How a small three-helix binder meets a bacterial nucleoside phosphorylase domain

The target is a bacterial protein annotated as containing the C-terminal domain of pyrimidine nucleoside phosphorylase, and the chain used here may be only one domain of it. Enzymes of this family use phosphate to split pyrimidine nucleosides into base and sugar phosphate.

Target sequence: MGNSLEISEAIAALRGEGPPDLVRLARVAGAEMLVRARRARDTRAGLAKIDRALDDGSGLAKFRELVAAQGGDPKVVDDRARLPRAPRVETLRAARTGYVAAIAADGVGIASVRLGAGREKKGDPIDNRTGIVLHAKVGDRVERGQPYADVHVAGKPGDADAIGMVRDAFRWSARHVAPRRLILGRIASRAD

The binder is a 63-residue minibinder. Changes are tried on it in rounds, always on the best version so far, which I call the parent sequence.

Starting binder: MSEEVKKMLKEFEKIMKKLEDMDMKEVLEELKKSKFSSPAFAVLITLAMRVLERDYEEEKKKQ

Folding the sequences together gives this model.
Amino acid sequence: MGNSLEISEAIAALRGEGPPDLVRLARVAGAEMLVRARRARDTRAGLAKIDRALDDGSGLAKFRELVAAQGGDPKVVDDRARLPRAPRVETLRAARTGYVAAIAADGVGIASVRLGAGREKKGDPIDNRTGIVLHAKVGDRVERGQPYADVHVAGKPGDADAIGMVRDAFRWSARHVAPRRLILGRIASRAD
Amino acid sequence: MSEEVKKMLKEFEKIMKKLEDMDMKEVLEELKKSKFSSPAFAVLITLAMRVLERDYEEEKKKQ
Repeated sequence: MGNSLEISEAIAALRGEGPPDLVRLARVAGAEMLVRARRARDTRAGLAKIDRALDDGSGLAKFRELVAAQGGDPKVVDDRARLPRAPRVETLRAARTGYVAAIAADGVGIASVRLGAGREKKGDPIDNRTGIVLHAKVGDRVERGQPYADVHVAGKPGDADAIGMVRDAFRWSARHVAPRRLILGRIASRAD
Repeated sequence: MSEEVKKMLKEFEKIMKKLEDMDMKEVLEELKKSKFSSPAFAVLITLAMRVLERDYEEEKKKQ
């Protein structure tokens, strides 16, 4: 089935409940797939088709089928509370108003593994309840006290270090930072 | 978000390469087998698959 936070986020997006950036990314990528498959003349036409499936609920119904086809419990689509949850969530809040200048992806990835959402060694247990939810992205203005990340923890030794790693992965600027644009070709060409 | 975007884009390009030589039935079967490596990828595949099925059914009705 996969990680609870990821499945929950996909269900929320398919219900039209956000997060907005995830929905935008999926819509643009979906439209591009349709264009490349010659099922839409251009991105605008592709988005219209994608949005129809999103708006009429048929996309959500399809996700239920796919969950079942892959051996999961399709009822989680109807009730996200059926997904396992971490016992505690640590919310990281901005110490001062500013802009997100960068987010170190490797630091977030390592922190996620430390939380038990991934394996450090073959055979290590995976905790499907834990993980990291980012509320801010590069270029966002974040006010003092505003949440920028949630860290879902199981209460294990090392959780404090993982939380610190997430905090340290964010770099801040007092000056405006240009948002990263989601142009599939440009983003794909930047993949290392 | 950068991590999620990079992961989604890698999976997107991987699946697009697989689909290049497939007809519509083959495309739908391949998409059905896709593993959800991220929330964005899961949403993408789900919506695209639904649209492709709808188009395929509509084309058959015009025959």

The site is mostly helical. Its middle is oily, with the target's Leu14, Leu22, Leu25, Ala26, Ala29, Met33, Leu34, Ile50, Leu54, Phe63 and Leu66. Charge surrounds this: Glu6 and Glu9 on one side, Arg36, Arg39, Lys49 and Lys62 on others. The binder's third helix lies along the oily strip, and its first helix covers the Leu25 to Arg36 side. Every structure and every binding effect described here comes out of modelling; none has been measured at the bench.

Round one makes three changes in helix 3: Pro39 to Glu, Thr46 to Ser and Arg50 to Ala. In the starting binder, Pro39 rests on the target's Glu6, Glu9 and Leu22. Thr46 sits among Leu14, Gly59, Lys62, Phe63 and Leu66, and Arg50 lies against Ala53 and Lys62 and hydrogen bonds to Ser58. So, the triple variant versus the parent sequence: it is predicted to bind more weakly, and the start stays the parent. Glu39 now faces Glu6 and Glu9, Ser46 loses Gly59 and Leu66, and Ala50 keeps only Ser58, while the whole binder shifts. Repulsion between like charges at position 39 probably contributes, but the three changes can't be separated.

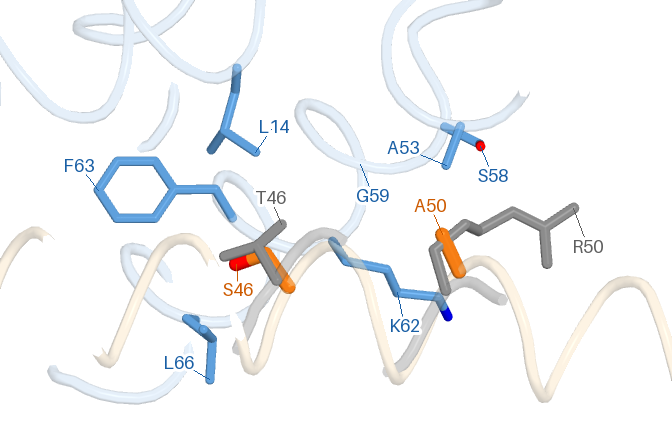
Thr46 to Ser and Arg50 to Ala, with the old side chains gray, the new ones orange and the target's residues, among them Ser58, Lys62 and Phe63, blue. Only one of the repeated predictions is pictured each time, with dashes for its possible hydrogen bonds; only those that persist from model to model count as bonds in the text.

Round two changes Phe12 to Tyr in helix 1 and Pro39 to Ala. Phe12 packs against the target's Ala29, Glu32 and Met33; Pro39 is as before. For binding to the target, the pair is predicted to be beneficial, and it becomes the new parent. The side chain of Tyr12 hydrogen bonds to the backbone of Ala29 while still covering Met33, and the backbone of Ala39 hydrogen bonds to Glu6. A likely reason is that tyrosine adds a polar group without giving up its aromatic ring, though the credit is shared with position 39.

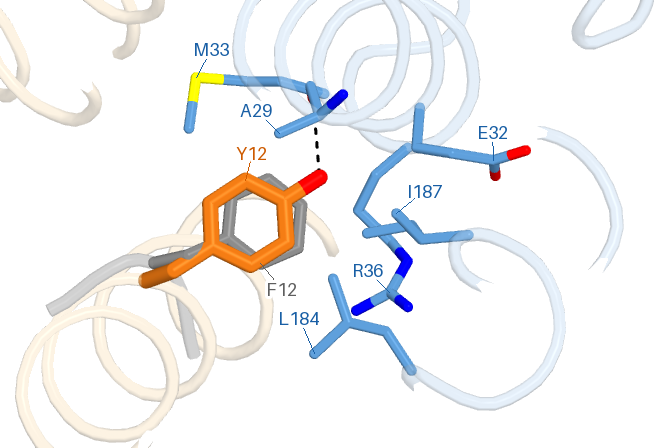
Phe12 to Tyr, beside the target's Ala29, Glu32 and Met33.

Round three changes Val5 to Glu and Leu19 to Ile in helix 1, and Ala48 to Gly in helix 3. Val5 has no lasting contact, Leu19 packs on the target's Met33 and Arg36, and Ala48 only grazes Met33, Leu34 and Ile50. The predicted effect of these changes on binding is neutral, so the parent is kept. Glu5 now reaches Leu25 and Leu182, Ile19 lets go of its partners, and Gly48 sits much as alanine did. Gains and losses may simply cancel.

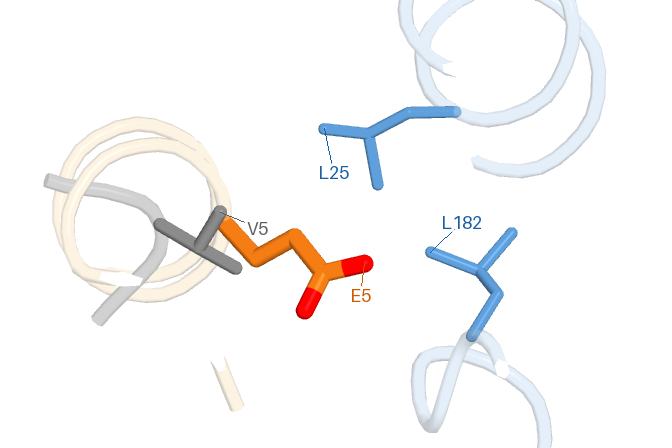
Val5 to Glu, with the target's Leu25 and Leu182.

Round four pairs Asp23 to Ser, in the loop after helix 1, with Ala48 to Gly again. Asp23 touches nothing steadily, and Ala48 makes the same light contacts as before. With both in place, the binder is predicted to underperform the parent by a wide margin, and the parent stands. The pose shifts, and Tyr12 loses Ala29. Since the same glycine did no harm in round three's company, suspicion falls on Asp23, but the contacts don't explain why.

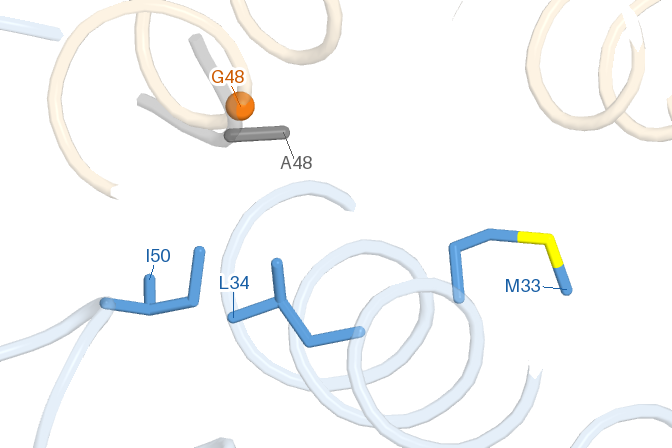
Ala48 to Gly, near the target's Met33, Leu34 and Ile50.

Round five changes Glu3 to Arg, Leu31 to Met and Asp55 to Ser. Glu3 packs on the target's Ala105, Leu31 on Met33, and Asp55 forms salt bridges with Arg39 and Lys49. Glu3 to Arg, Leu31 to Met and Asp55 to Ser together: a much worse binder, by prediction, and the parent is unchanged. None of the three new residues holds a steady contact, and the binder moves. Serine has no charge to offer Arg39 and Lys49, which is a plausible part of the loss.

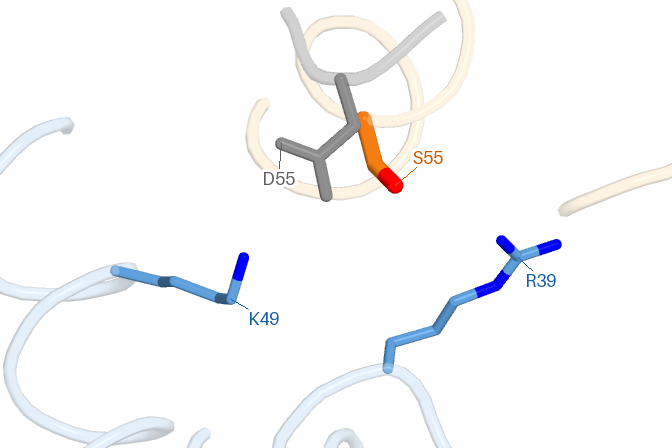
Asp55 to Ser, facing the target's Arg39 and Lys49.

Round six changes Thr46 to Val and Glu53 to Tyr, both in helix 3. Thr46 now packs on the target's Gly59, Lys62, Phe63 and Leu66, and Glu53 forms a salt bridge with Lys62. So, the Val46 and Tyr53 variant versus the parent sequence: it is predicted to bind far more weakly, and is dropped. The model can't place this binder reliably, so new contacts can't be read. Tyrosine carries no negative charge to pair with Lys62, which may matter, but valine could equally be at fault.

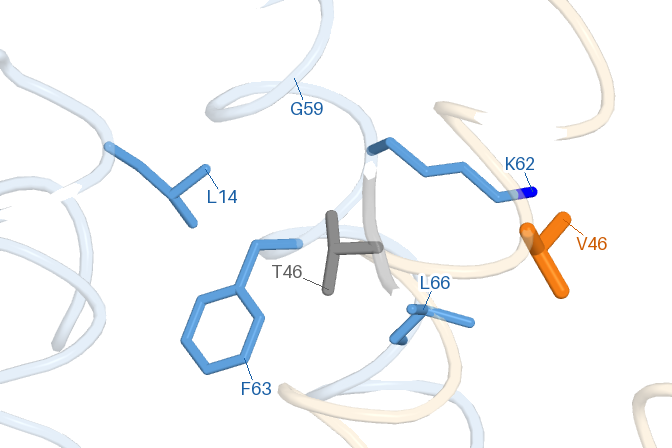
Thr46 to Val, with the variant laid onto the earlier design's pose, near the target's Lys62, Phe63 and Leu66.

Round seven changes Leu9 to Trp in helix 1 and Val43 to Ile in helix 3. Leu9 packs on the target's Leu184, and Val43 on Ala10, Leu14 and Ala26. For binding to the target, the pair is predicted to be neutral, so the parent carries on. Trp9 turns to Ile187, and Ile43 adds Ala13 and Leu22 to its neighbors. Ile is only slightly larger than Val and just as oily, so it probably fits the same space without changing much.

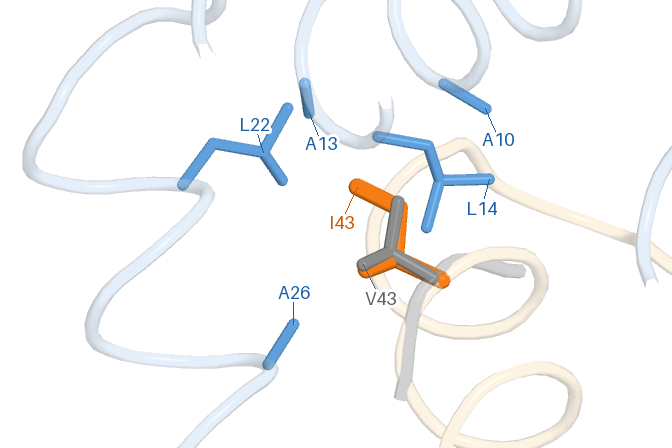
Val43 to Ile, among the target's Ala10, Leu14, Leu22 and Ala26.

Round eight changes Glu4 to Gln and Tyr12 back to Phe. Glu4 has no steady contact; Tyr12 packs on the target's Ala29 and Met33 and hydrogen bonds to the backbone of Ala29. The predicted effect of the pair on binding is negative, and the parent holds. Phe12 actually touches more residues, adding Glu32 and Ile187, but it can't make the hydrogen bond. That loss is the likeliest reason, since residue 4 touches nothing steadily before or after.

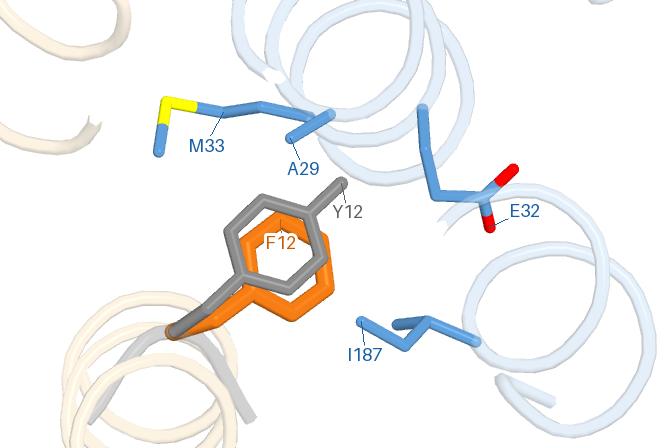
Tyr12 to Phe, with the target's Ala29, Glu32, Met33 and Ile187.

Round nine changes Leu44 to Gln, Leu47 to Ile and Val51 to Asp, all on the oily face of helix 3. Leu44 covers the target's Ala26, Ala29 and Met33; Leu47 fits among Leu14, Ile50, Ala53 and Leu54; Val51 packs on Leu34, Lys49 and Ile50. With the three in place, the binder is predicted to fall far short of the parent, which remains. Again no trustworthy placement emerges. Putting an amide and a charge against oily residues is probably costly, though the individual shares are unknown.

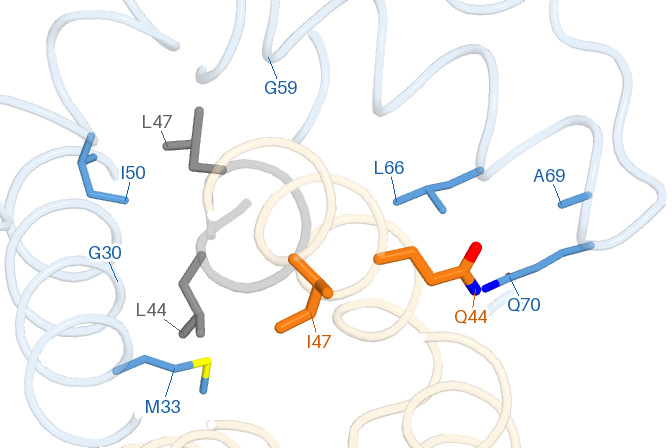
Leu47 to Ile and Leu44 to Gln, with the variant laid onto the earlier design's pose, near the target's Met33 and Ile50.

Round ten changes Phe36, in the loop before helix 3, to Leu, and Glu53 to Thr. Phe36 packs on the target's Phe63, Leu66 and Gln70, and Glu53 pairs with Lys62. Phe36 to Leu with Glu53 to Thr: a much worse binder, by prediction, and not carried forward. Leu36 keeps only slight contact with Phe63 and Gln70, and Thr53 only brushes Lys62. The smaller, non-aromatic leucine likely covers Phe63 less well, but the lost charge at 53 may count too.

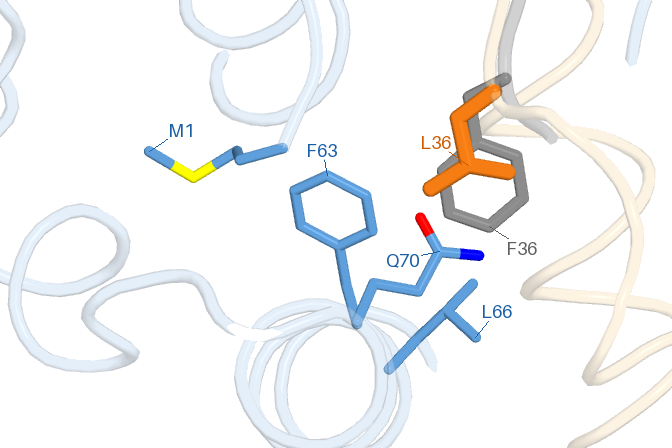
Phe36 to Leu, near the target's Phe63, Leu66 and Gln70.

Round eleven changes Glu4 to Asp, Val5 to Phe and Leu19 to Ala, all in helix 1. Glu4 and Val5 have no steady contact, while Leu19 packs on the target's Met33 and Arg36. So, this variant versus the parent sequence: it is predicted to bind far more weakly, and the parent survives. The pose shifts, Asp4 and Phe5 still find no partner, and Ala19 only skims Arg36 and Ala37. The contacts don't settle the cause, since Ile19 also lost its partners in round three at no predicted cost.

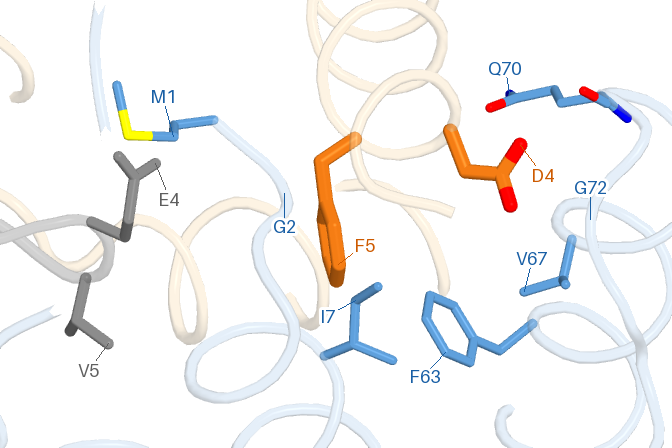
Val5 to Phe and Glu4 to Asp, with the old binder laid onto the new pose, near the target's Phe63, Val67 and Gln70.

Round twelve changes Glu4 to Arg, Val5 to Glu and Leu44 to Ala. The first two positions have no steady contact in the parent, and Leu44 packs on the target's Ala26, Ala29 and Met33. For binding to the target, the trio is predicted to be beneficial, and it becomes the parent. Arg4 forms a salt bridge with Glu9 and covers Leu22 and Leu25. Glu5 packs on Leu25, Leu182 and Ile183, and its side chain hydrogen bonds to the backbone of Ile183. Ala44 keeps Ala26 and Ala29 but gives up Met33. The opposite charges of Arg4 and Glu9 probably help, though no single change can claim the gain.

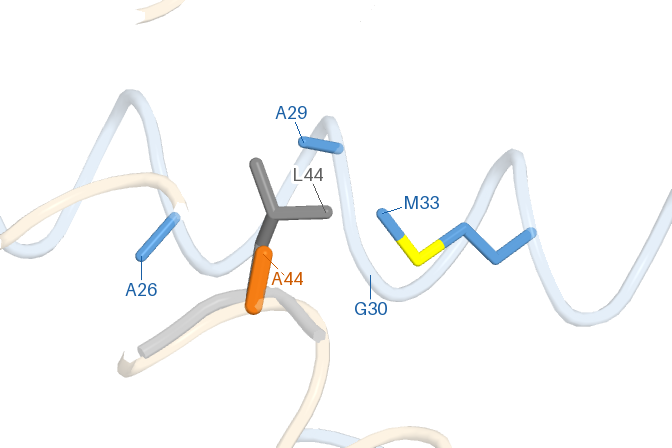
Leu44 to Ala, with the target's Ala26, Ala29 and Met33.

Round thirteen changes Ser37 to His, in the loop before helix 3, and Asp55 to Glu. Ser37 only grazes the target's Glu6, and Asp55 currently pairs with Lys49 alone. The predicted effect of the two on binding is positive, and they are carried forward. His37 still only grazes Glu6, whereas Glu55 forms salt bridges with both Arg39 and Lys49. The longer acid probably reaches both more easily, so Glu55 is the better candidate for the gain.

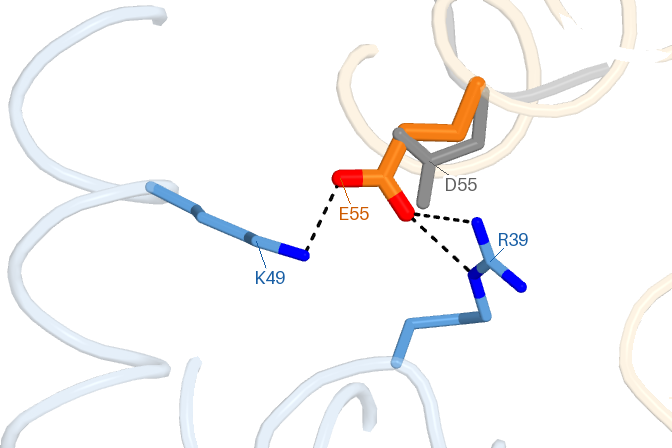
Asp55 to Glu, with the target's Arg39 and Lys49.

Round fourteen changes Glu13 to Gln in helix 1 and Met24 to Val at helix 2. Glu13 forms a salt bridge with the target's Arg186, and Met24 packs on Arg39. With both in place, the binder is predicted to underperform the parent, which stays. Gln13 leans on Ile187 and Ala191 instead, and Val24 hardly reaches Arg39. Losing the negative charge opposite Arg186 is a likely factor, with the shorter valine a possible second.

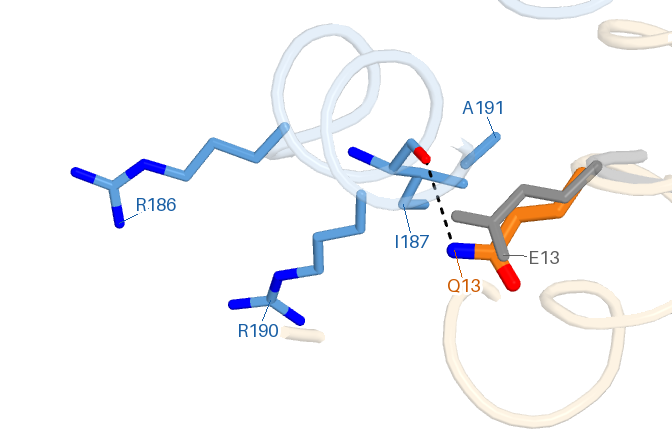
Glu13 to Gln, near the target's Arg186, Ile187 and Ala191.

Round fifteen changes Ala40 to Pro, near the start of helix 3, and Glu55 back to Asp. Ala40 packs on the target's Leu22; Glu55 holds Arg39 and Lys49. Ala40 to Pro with Glu55 to Asp: a worse binder, by prediction, so the parent is kept. Pro40 touches Leu22 and Leu25, but Asp55 keeps only Lys49. The shorter acid's loss of Arg39 fits round thirteen in reverse, though proline may share the blame.

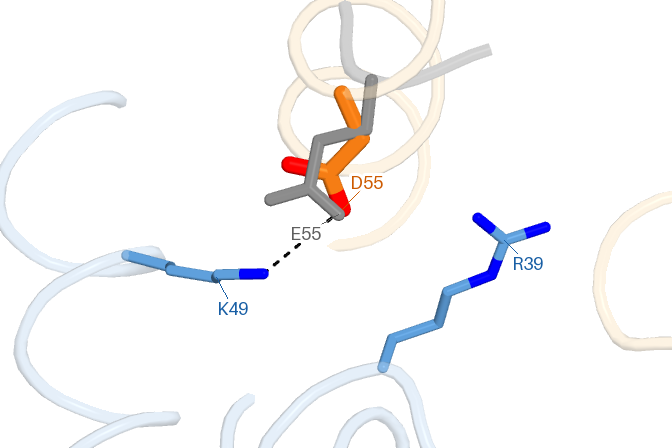
Glu55 to Asp, with the target's Arg39 and Lys49.

Round sixteen changes Ala40 to Met and Glu59 to Asp, both in helix 3. Ala40 again packs on the target's Leu22, and Glu59 forms a salt bridge with Arg39. So, the Met40 and Asp59 variant versus the parent sequence: it is predicted to bind far more weakly, and is set aside. Asp59 keeps its salt bridge. Met40 moves onto Leu25 and Ala26, while Arg4 loses both Glu9 and Leu22. The bulkier methionine may be crowding this corner.

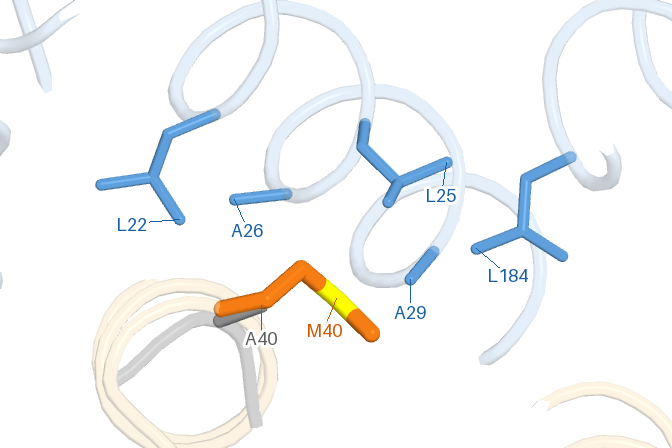
Ala40 to Met, near the target's Leu22, Leu25 and Ala26.

The best design is therefore the one from round thirteen, predicted to bind far better than the start. It carries Arg4, Glu5, Tyr12, His37, Ala39, Ala44 and Glu55.

Final binder: MSEREKKMLKEYEKIMKKLEDMDMKEVLEELKKSKFHSAAFAVAITLAMRVLEREYEEEKKKQ

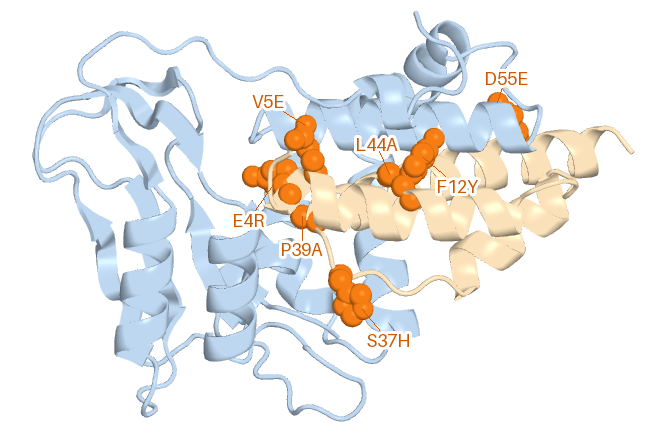
The whole final complex, with the target pale blue, the binder pale orange and the side chains that differ from the start shown as orange spheres.

What does this target want from a binder? The predictions favor an oily strip on helix 3 with charges placed around it. Val43, Leu47 and Val51 fill the strip against the target's Leu14, Ala26, Leu34, Ile50 and Leu54. Isoleucine is tolerated at 43, and a small alanine is enough at 44, while glutamine at 44 and aspartate at 51 appear only in a failing combination. Phe36 belongs over Phe63 and Leu66. Thr46 is best left alone, since serine and valine both came with losses, though never by themselves.

Around the strip, charge should oppose charge. Acids suit position 55, facing Arg39 and Lys49, with glutamate favored over aspartate; position 53, facing Lys62; position 59, facing Arg39; and position 13, facing Arg186. Near Glu6 and Glu9 the preference flips: arginine at 4 looks useful, and glutamate at 39 looks risky. Glutamate at 5 is neutral in one combination and part of a gain in another. Tyrosine at 12 is favored over phenylalanine, for a hydrogen bond to the target's backbone on top of its packing. Positions 39 and 40 seem to prefer alanine, with large side chains at 40 best avoided.

Most of these lessons come from changes made together, so they are leanings rather than rules. The clearest are at 12 and 55, where the predictions favor the same residue whether it is being put in or taken out.